Changes to an antibody Fv modelled against a MerR-like protein

The only tyrosine of the site studied here sits in a helix, between an aspartate and a glycine. It belongs to a MerR-like DNA binding protein from Dinghuibacter, or possibly one domain of it, and the binder is an antibody Fv. All structures and outcomes below come from a structure prediction model, and real binding may differ.

Target sequence: MDQQEWIPAEVFCTHHHIELSLVQAIGDYGLVDISLSEGQVLISTDGLADLERVLRLYGDLGINLEGIEAISFLLERVRSLQHEVRILKARLKAYE

Starting design: VH: EVQLVESGGGLVQPKGSLKLSCATSGFLFSSIIMHWVRQAPGKDLEWVARIRSESVGGATYYAASVKDRITISRDDSQSMLYLEMNSLRSEDTAMYYCVRERAIGGRRILAFWGQGTTLTVSS VL: EIQMTQTTSSLSASLGDRVTISCRASQDIGLFLNWYQQQPDGAVKLLIYYTDKLASGVPSRFSGSGSGTDYSLTITNLEQEDIATYFCQQDADFPPTFGGGTKLEIK

The two are predicted to dock like this:
């Protein structure tokens, strides 16, 4: 529960050749969990895959952060529906 | 440790004005969407307003019940959130909460709440 | 706006009991339902998000379930600190809206 690893956002930004301000904006749109510790911006290692996906959408496909927010919301609705389908299939299997 | 401390509540005459403040610490305020939520005595919680960070333009959104009378604002350099209320009515009497949003899997959760500050509009 | 209804406004139970608090949405909210605990002094904290995910630091005796329009919060092994009012809230559509609350008392 409390075993979350964090890396400095500057390290991530240097590796990906992006500005810290972009990571902060991605955080504001709710697309990544970020923290502040002793004046340093930190990124959860659990969220790095999601953040890299956001960067591909933003940088490679040219989708603005508002569009990525909408995509993220739609993906969560899809996951919700997939969950409901799994529940319904399990209920159906109980009658077999 | 996330801390949200509201202040500025009190007794106000009808049609009066008041500005609530929320001092924040323990998180990167400049990258976080902030909200105000209120609860009138014996009533449901009611979302009032939200504001995006200054770095992405500071867009504001308001509940229809308070539109044109209330202004949400922030000072990211001071880590402060504000709610300025004008033309106060008796129905604005409530406990007002400063609320920090948390992002989890693309969802916006009203995750951290301050202790609240009470606004009473005299009848 | 999506209306959230908690038909039970007050509930009495004994220490150690299992209680279930219900919440109904006016339309399908697709598991986008959160639960909050409000202490008698007014302090509010998140208990559960996305129907069944426990917020950090919340004891496992709290659990959530539901789908579509019907959702529940279950508290097992009721403790004194669980005296509070419990609110559901949807985040499926803007603006966020809250249920009327269910006040839990120990008899």
């Amino acid at each position: 529960m409390d075993q979350q690893e964090w890396i400095p956002a500057e390290v991530f930004c240097t590796h990906h050749h992006i500005e810290l301000s972009l990571v902060q904006a991605i955080g504001d749109y709710g697309l990544v969990d970020i923290s502040l510790s002793e004046g340093q911006v930190l990124i959860s290692t659990d969220g790095l895959a999601d953040l890299e996906r956001v960067l591909r959408l933003y940088g490679d496909l040219g989708i603005n952060l508002e569009g990525i927010e909408a995509i993220s919301f739609l993906l969560e609705r899809v996951r919700s529906l997939q969950h409901e389908v799994r529940i319904l299939k399990a209920r159906l299997k109980a009658y077999e | 440790e996330v801390q949200l401390v509201e202040s500025g509540g009190g007794l106000v005459q009808p049609k009066g004005s008041l500005k609530l403040s929320c001092a924040t610490s323990g998180f990167l305020f400049s990258s976080i969407i902030m909200h105000w939520v209120r609860q009138a005595p014996g009533k449901d919680l009611e979302w009032v307003a939200r504001i995006r960070s200054e770095s992405v333009g500071g867009a504001t959104y308001y509940a229809a019940s308070v539109k044109d009378r209330i202004t949400i604002s922030r000072d990211d350099s001071q880590s402060m959130l504000y709610l300025e209320m004008n033309s106060l009515r008796s129905e604005d009497t409530a406990m007002y909460y400063c609320v920090r949003e948390r992002a989890i899997g693309g969802r916006r959760i009203l995750a951290f709440w301050g202790q609240g500050t009470t606004l009473t509009v005299s009848s | 706006e999506i209306q959230m209804t908690q038909t039970t406004s007050s509930l009495s139970a004994s220490l150690g009991d299992r209680v279930t608090i219900s919440c109904r949405a006016s339309q399908d909210i697709g598991l986008f339902l959160n639960w909050y605990q409000q202490q008698p002094d007014g302090a509010v904290k998140l208990l559960i998000y996305y129907t069944d995910k426990l917020a950090s630091g919340v004891p496992s005796r709290f659990s959530g379930s539901g789908s579509g329009t019907d959702y529940s919060l279950t508290i097992t092994n009721l403790e004194q600190e669980d005296i509070a009012t419990y609110f559901c809230q949807q985040d499926a559509d803007f603006p966020p809206t809250f249920g009327g609350g269910t006040k839990l008392e120990i008899k």

Numbering runs sequentially along each chain. Binder residues are marked heavy or light, and unmarked residues belong to the target. Each round alters the best design so far, called the reference. The first reference is the starting design, which the model cannot place on the target with confidence.

1. The changes are heavy L28→V in CDR-H1, heavy R52→T in CDR-H2, and light G30→Y and light L31→S in CDR-L1. None of the old residues has a reliable partner. Computed binding goes down, and the reference stays. The variant cannot be placed confidently either, so contacts offer no explanation.

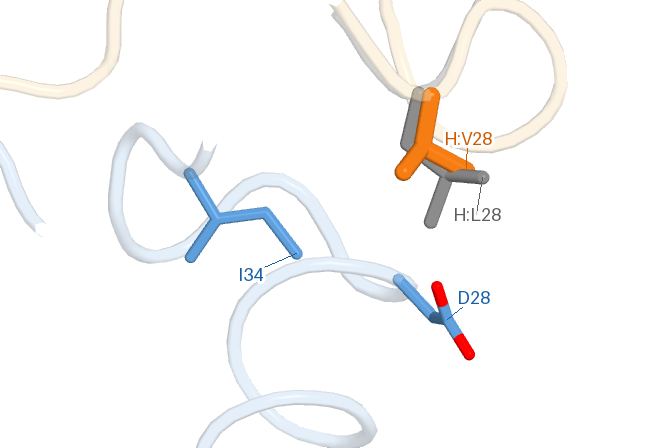
Heavy L28→V near target D28 and I34, with the old binder laid onto the new pose; old side chains are gray, new ones orange and target residues blue. Here and below, any dashes link polar atoms that lie close in one sampled model; the text counts only contacts that most of the models share.

2. Heavy L28→E and heavy I33→T make CDR-H1 more polar, alongside heavy R108→K in CDR-H3 and light F94→L in CDR-L3. The original contacts are unknown. The calculation disfavors the set. With the pose still uncertain, the loss cannot be traced to any one change.

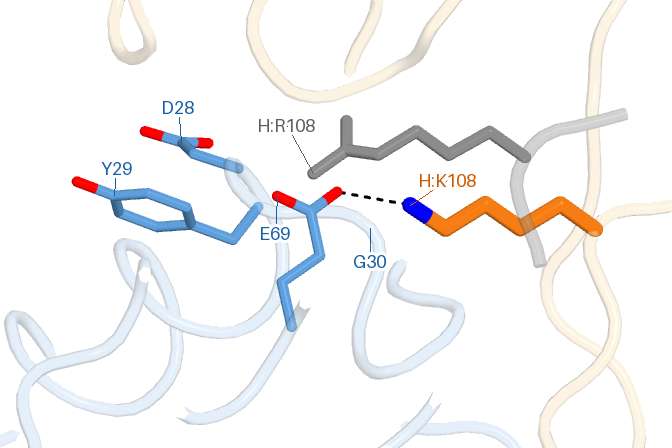
Heavy R108→K with target D28, Y29, G30 and E69.

3. Heavy L28→E and light L31→S are now paired, replacing two leucines that have no established contacts. This variant is expected to be a weaker binder, and it too lacks a dependable pose. Giving up hydrophobic surface may be costly, though no contact confirms this.

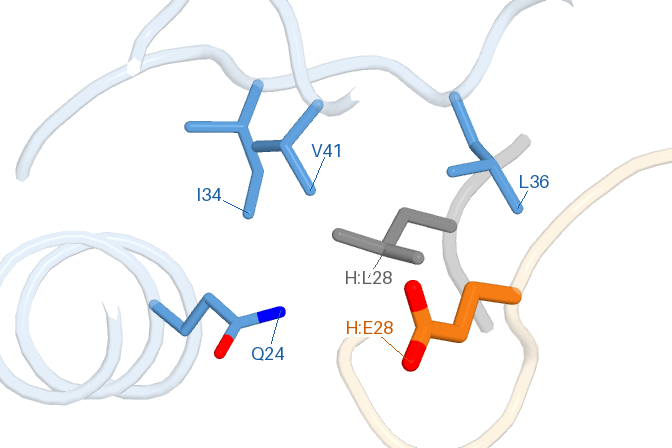
Heavy L28→E with target Q24, I34, L36 and V41.

4. Heavy G105→M adds a side chain to CDR-H3, while light L31→D and light F32→Y add an acid and a hydroxyl to CDR-L1. Again the old residues have no assigned partners. The combination is predicted to be harmful and is dropped. No trustworthy interface emerges to show why.

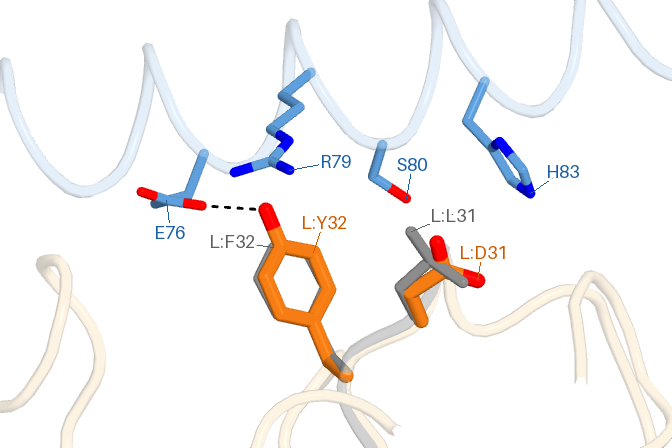
Light F32→Y and light L31→D near target E76, R79, S80 and H83, with the old binder laid onto the new pose.

5. Heavy L28→R and heavy G106→E put charges in place of a CDR-H1 leucine and a CDR-H3 glycine, neither with known contacts. The result is inferior by the score. Its placement remains unresolved, so the part played by each charge is unknown.

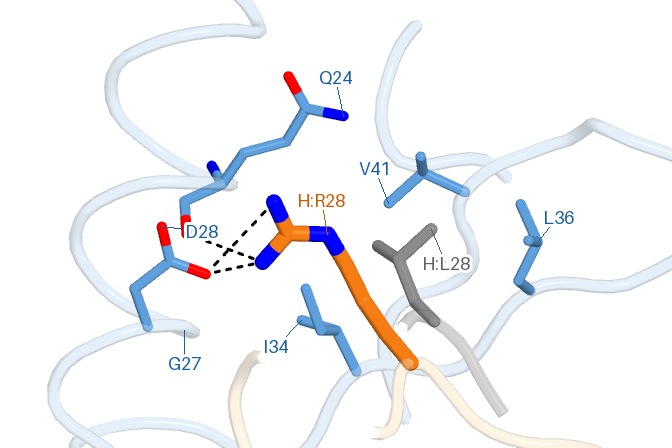
Heavy L28→R with target Q24, G27, D28, I34, L36 and V41.

6. Heavy I32→N in CDR-H1 accompanies heavy S53→H and heavy V56→H in CDR-H2, all at positions without defined contacts. Computed binding falls, leaving the starting design as the reference. The three polar replacements yield no convincing pose to interpret.

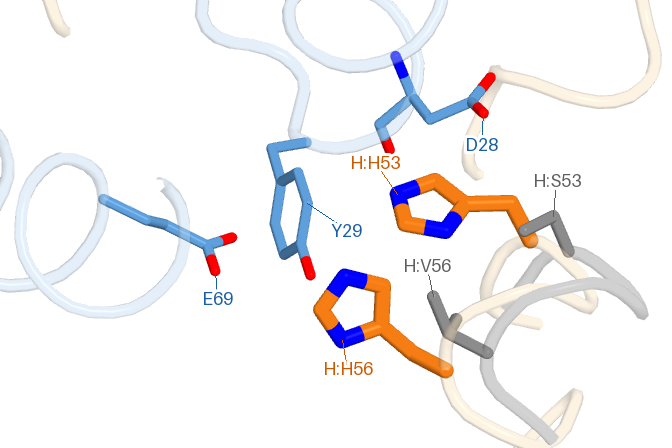
Heavy V56→H and heavy S53→H near target D28, Y29 and E69, with the old binder laid onto the new pose.

7. Two CDR-H3 arginines without settled partners are replaced through heavy R102→K and heavy R107→E. The calculation favors the pair, and both are carried into a new reference. A confident pose appears, in which heavy K102 lies against D33 while heavy E107 rests on E76 and forms a salt bridge with R77. Removing an arginine near R77 plausibly relieves repulsion, although the two changes are not tested separately.

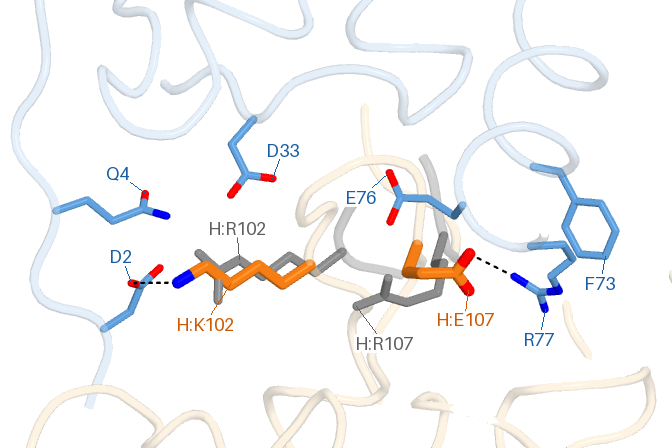
Heavy R102→K and heavy R107→E with target D2, Q4, D33, F73, E76 and R77.

8. The changes are heavy L28→Y, heavy S31→V and heavy F112→K. In the reference, heavy L28 leans on I34 and L36, heavy S31 meets D28 and I34, and heavy F112, in CDR-H3, has no lasting target contact. Computed binding drops sharply, and the set is discarded. The pose becomes uncertain again. Valine may be a poor neighbor for the carboxylate of D28, or the lysine may disturb the antibody's own packing.

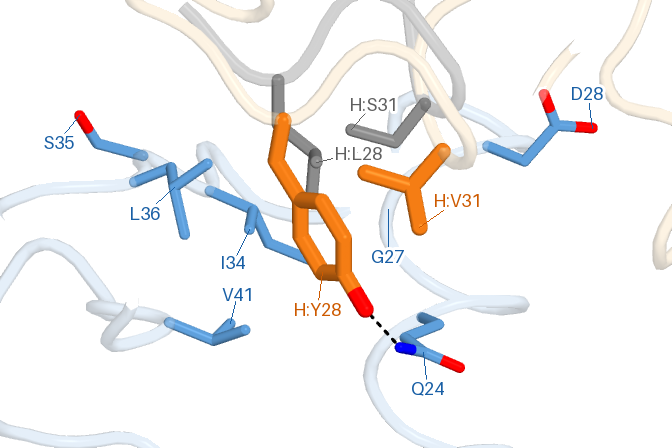
Heavy L28→Y and heavy S31→V with target Q24, G27, D28, I34, S35, L36 and V41.

9. Light F32→L is combined with light S56→P in CDR-L2. The phenylalanine lies across E76, R77 and S80 on a target helix, whereas the serine only grazes M1, D2 and Q3. The variant is expected to be a much weaker binder, and the reference stands. The model can no longer place it reliably. Leucine probably cannot cover the helix as a flat ring does, though the proline may also contribute.

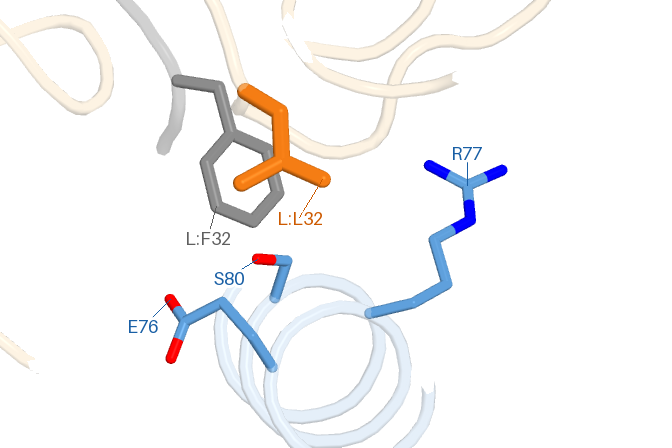
Light F32→L with target E76, R77 and S80.

10. Heavy E107→I, light G30→A and light F32→V all alter residues facing that helix. Heavy E107 touches E76 and pairs with R77, light G30 brushes S80 and E84, and light F32 covers E76, R77 and S80. Together the changes are predicted to be very harmful. No confident pose survives. The ring and the salt bridge are removed at once, so their shares in the loss cannot be separated.

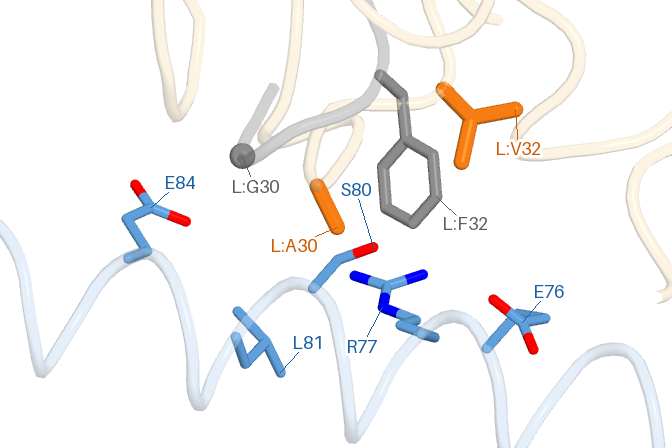
Light G30→A and light F32→V with target E76, R77, S80, L81 and E84.

11. This round makes heavy S31→H, heavy V56→I, heavy K102→R and heavy E107→L. Beforehand, the serine touches D28 and I34, the valine D28 and Y29, and the lysine D33, while the glutamate meets E76 and bridges to R77. The variant is far superior by the score and becomes the reference with all four changes. Heavy H31 fits against Q24 and D28, hydrogen bonding to the backbone of Q24 and to D28, with which it also shares a backbone-to-backbone bond. Heavy I56 keeps the valine's partners. The restored heavy R102 forms a salt bridge with D33 and a hydrogen bond to Q4, and heavy L107 stays on E76 without the bridge to R77. Elsewhere, heavy L28 reaches Q24, heavy S53 bonds to D28, and heavy R100 bonds to the backbone of I34. This richer polar network probably underlies the predicted gain. It also suggests that round 7 owed more to removing heavy R107 than to either the lysine or the salt bridge.

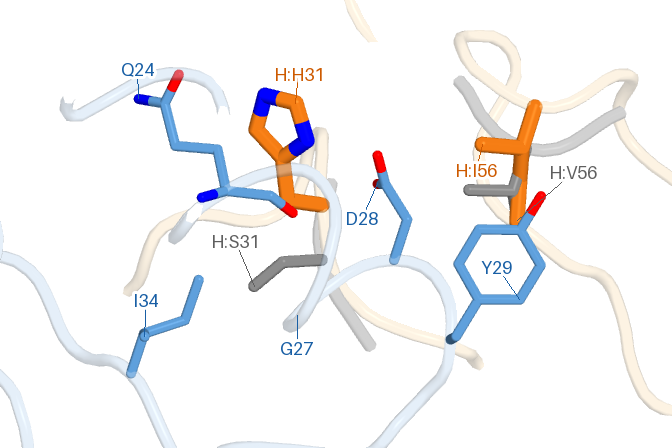
Heavy S31→H and heavy V56→I with target Q24, G27, D28, Y29 and I34.

12. Heavy L28→W and heavy G105→N are joined by light D91→I and light A92→D in CDR-L3. Heavy L28 contacts Q24, I34 and V41, and heavy G105 skims D50 and E76. Light D91 just reaches R77, to which the backbone of light A92 is hydrogen bonded. Computed binding goes down, so nothing is kept. Yet the tryptophan adds L36, the asparagine touches D50 and bonds to R53 and E76, and light D92 adds a salt bridge with R77; light I91 remains marginal. Meanwhile heavy H31 loses its bond to the Q24 backbone, heavy A103 leaves D33, and heavy R108 leaves G30. The new contacts seem to come at the expense of the existing fit.

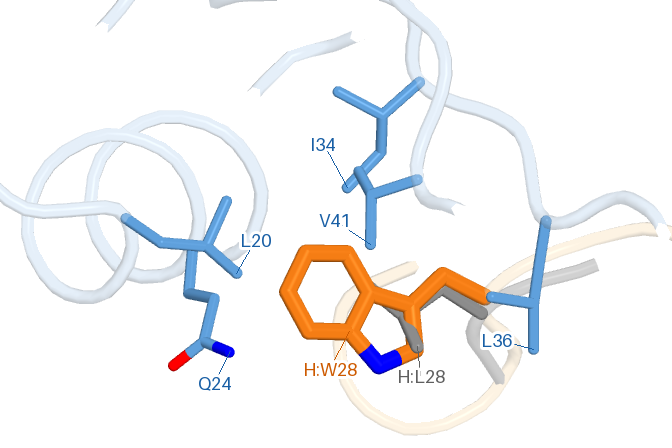
Heavy L28→W with target L20, Q24, I34, L36 and V41.

13. Heavy S55→M replaces a CDR-H2 serine that hydrogen bonds to D28, and light F32→S replaces the ring lying on E76, R77 and S80. The calculation strongly disfavors the pair. The model loses confidence in the pose, plausibly because each chain gives up an anchor: methionine has no hydroxyl for D28, and serine is too small to span the helix.

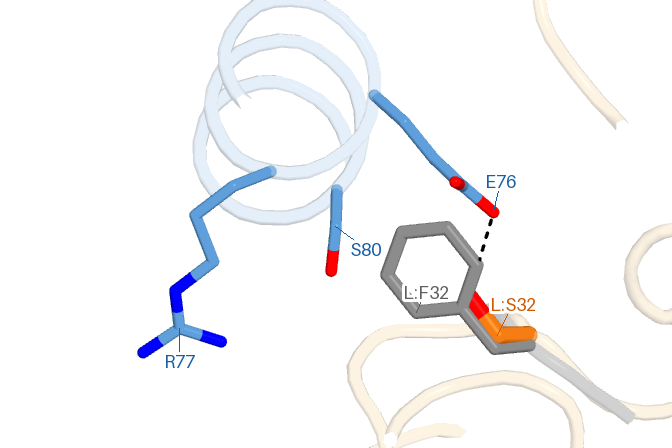
Light F32→S with target E76, R77 and S80.

14. Heavy G26→N and heavy L28→I in CDR-H1 come with light K53→R and light S56→T in CDR-L2. Heavy G26 grazes S35 and L36, heavy L28 sits on Q24, I34 and V41, light K53 lies near the like-charged R79, and light S56 brushes Q4. A much weaker binder is expected, and the reference is retained. Heavy I28 now meets I34, S35 and L36, heavy N26 skims only S35, and neither new light residue holds a steady contact. Heavy H31 gains I34, but the bonds from heavy S53 to D28 and heavy R100 to I34 vanish, as does the contact of heavy A103 with V32. A shift of CDR-H1 may have pulled the neighboring loops out of register.

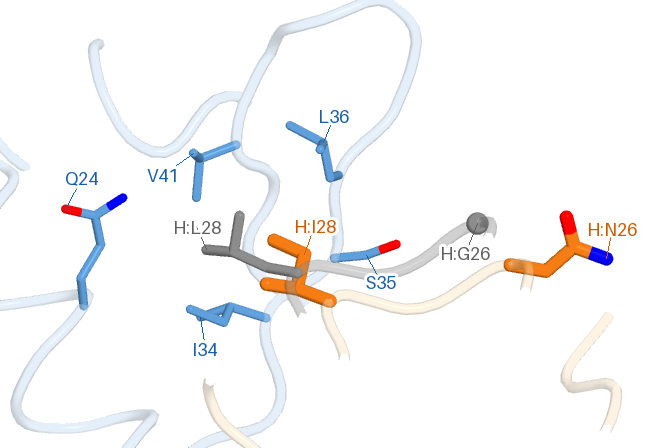
Heavy L28→I and heavy G26→N with target Q24, I34, S35, L36 and V41.

15. Heavy F27→Y in CDR-H1 and heavy G106→F in CDR-H3 enlarge two peripheral residues, the first just touching L36 and the second D50 and E76. The result is far inferior by the score, and no reliable pose remains. Such slight contacts do not explain the loss, but the loop may need the flexibility or small size of glycine, which is also replaced in round 5.

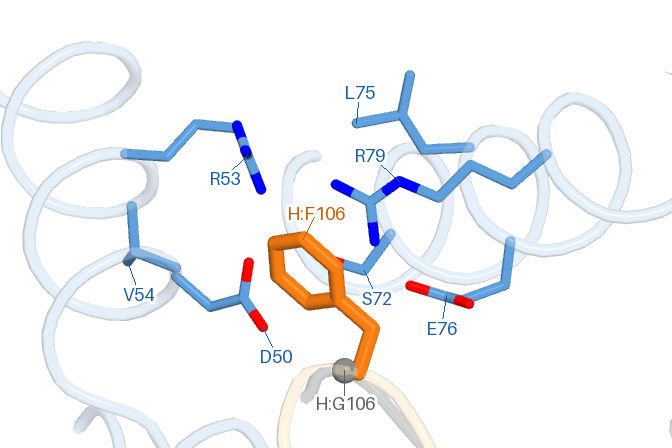
Heavy G106→F with target D50, R53, V54, S72, L75, E76 and R79.

16. Heavy I32→S in CDR-H1 is combined with heavy E101→Q and heavy R108→Q in CDR-H3. The isoleucine rests on I34, the glutamate has no stable target contact, and the arginine lies on G30 and forms a salt bridge with E69. The set is predicted to be helpful, and all three changes enter the reference. None of the new residues touches the target steadily, so their contacts do not account for the gain. Neutralizing two charges may help CDR-H3 settle, and E69 still has a partner in heavy R52.

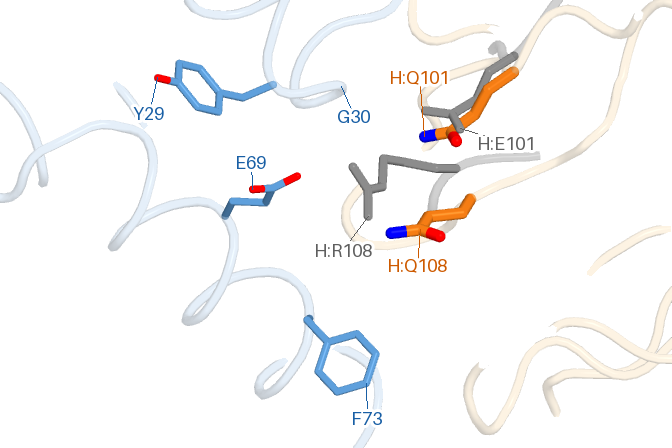
Heavy R108→Q and heavy E101→Q with target Y29, G30, E69 and F73.

The design from round 16 is the best overall. It is expected to be a much stronger binder than the start, although its modelled interface is only moderately confident. It carries heavy S31→H, I32→S, V56→I, E101→Q, R107→L and R108→Q, with the light chain unchanged.

Final design: VH: EVQLVESGGGLVQPKGSLKLSCATSGFLFSHSIMHWVRQAPGKDLEWVARIRSESIGGATYYAASVKDRITISRDDSQSMLYLEMNSLRSEDTAMYYCVRQRAIGGLQILAFWGQGTTLTVSS VL: EIQMTQTTSSLSASLGDRVTISCRASQDIGLFLNWYQQQPDGAVKLLIYYTDKLASGVPSRFSGSGSGTDYSLTITNLEQEDIATYFCQQDADFPPTFGGGTKLEIK

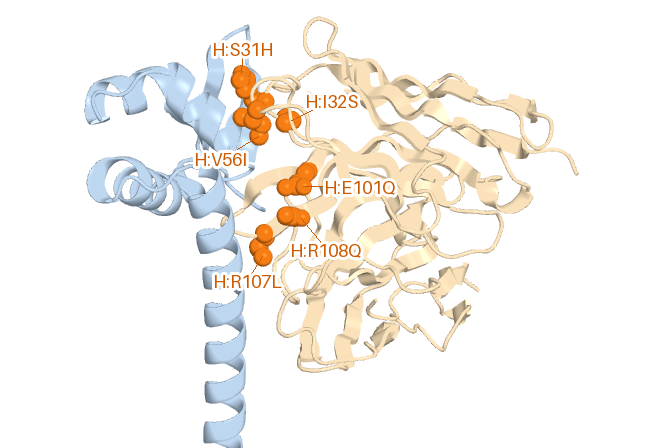
The whole final complex, with the target pale blue, the binder pale orange and the side chains that differ from the start as orange spheres.

The predictions favor a heavy chain that surrounds D28 with hydrogen bond donors, here heavy H31, S53 and S55, while the aliphatic heavy I56 covers D28 and Y29. They favor arginines at heavy 102 for D33 and Q4, at heavy 100 for the I34 backbone, and at heavy 52 for E69. Leucine at heavy 28 suits I34 and V41, and no round that replaces it improves the design. The small heavy A103 fits against G30 and V32.

On the helix bearing E76, R77 and S80, the calculation prefers phenylalanine at light 32 and leucine at heavy 107. Light Y50 hydrogen bonds to E76, light L31 meets S80 and H83, and the backbones of light D91 and A92 bond to R77. Light D28 remains close to the like-charged E84, an untested mismatch.

The predictions argue against shrinking light F32, removing the hydroxyl of heavy S55, enlarging heavy G105 or G106, and leaving an arginine at heavy 107. Because every round combines changes, these preferences are inferences. Across them, preserving the network around D28, D33 and I34 appears to matter more to computed binding than adding salt bridges elsewhere.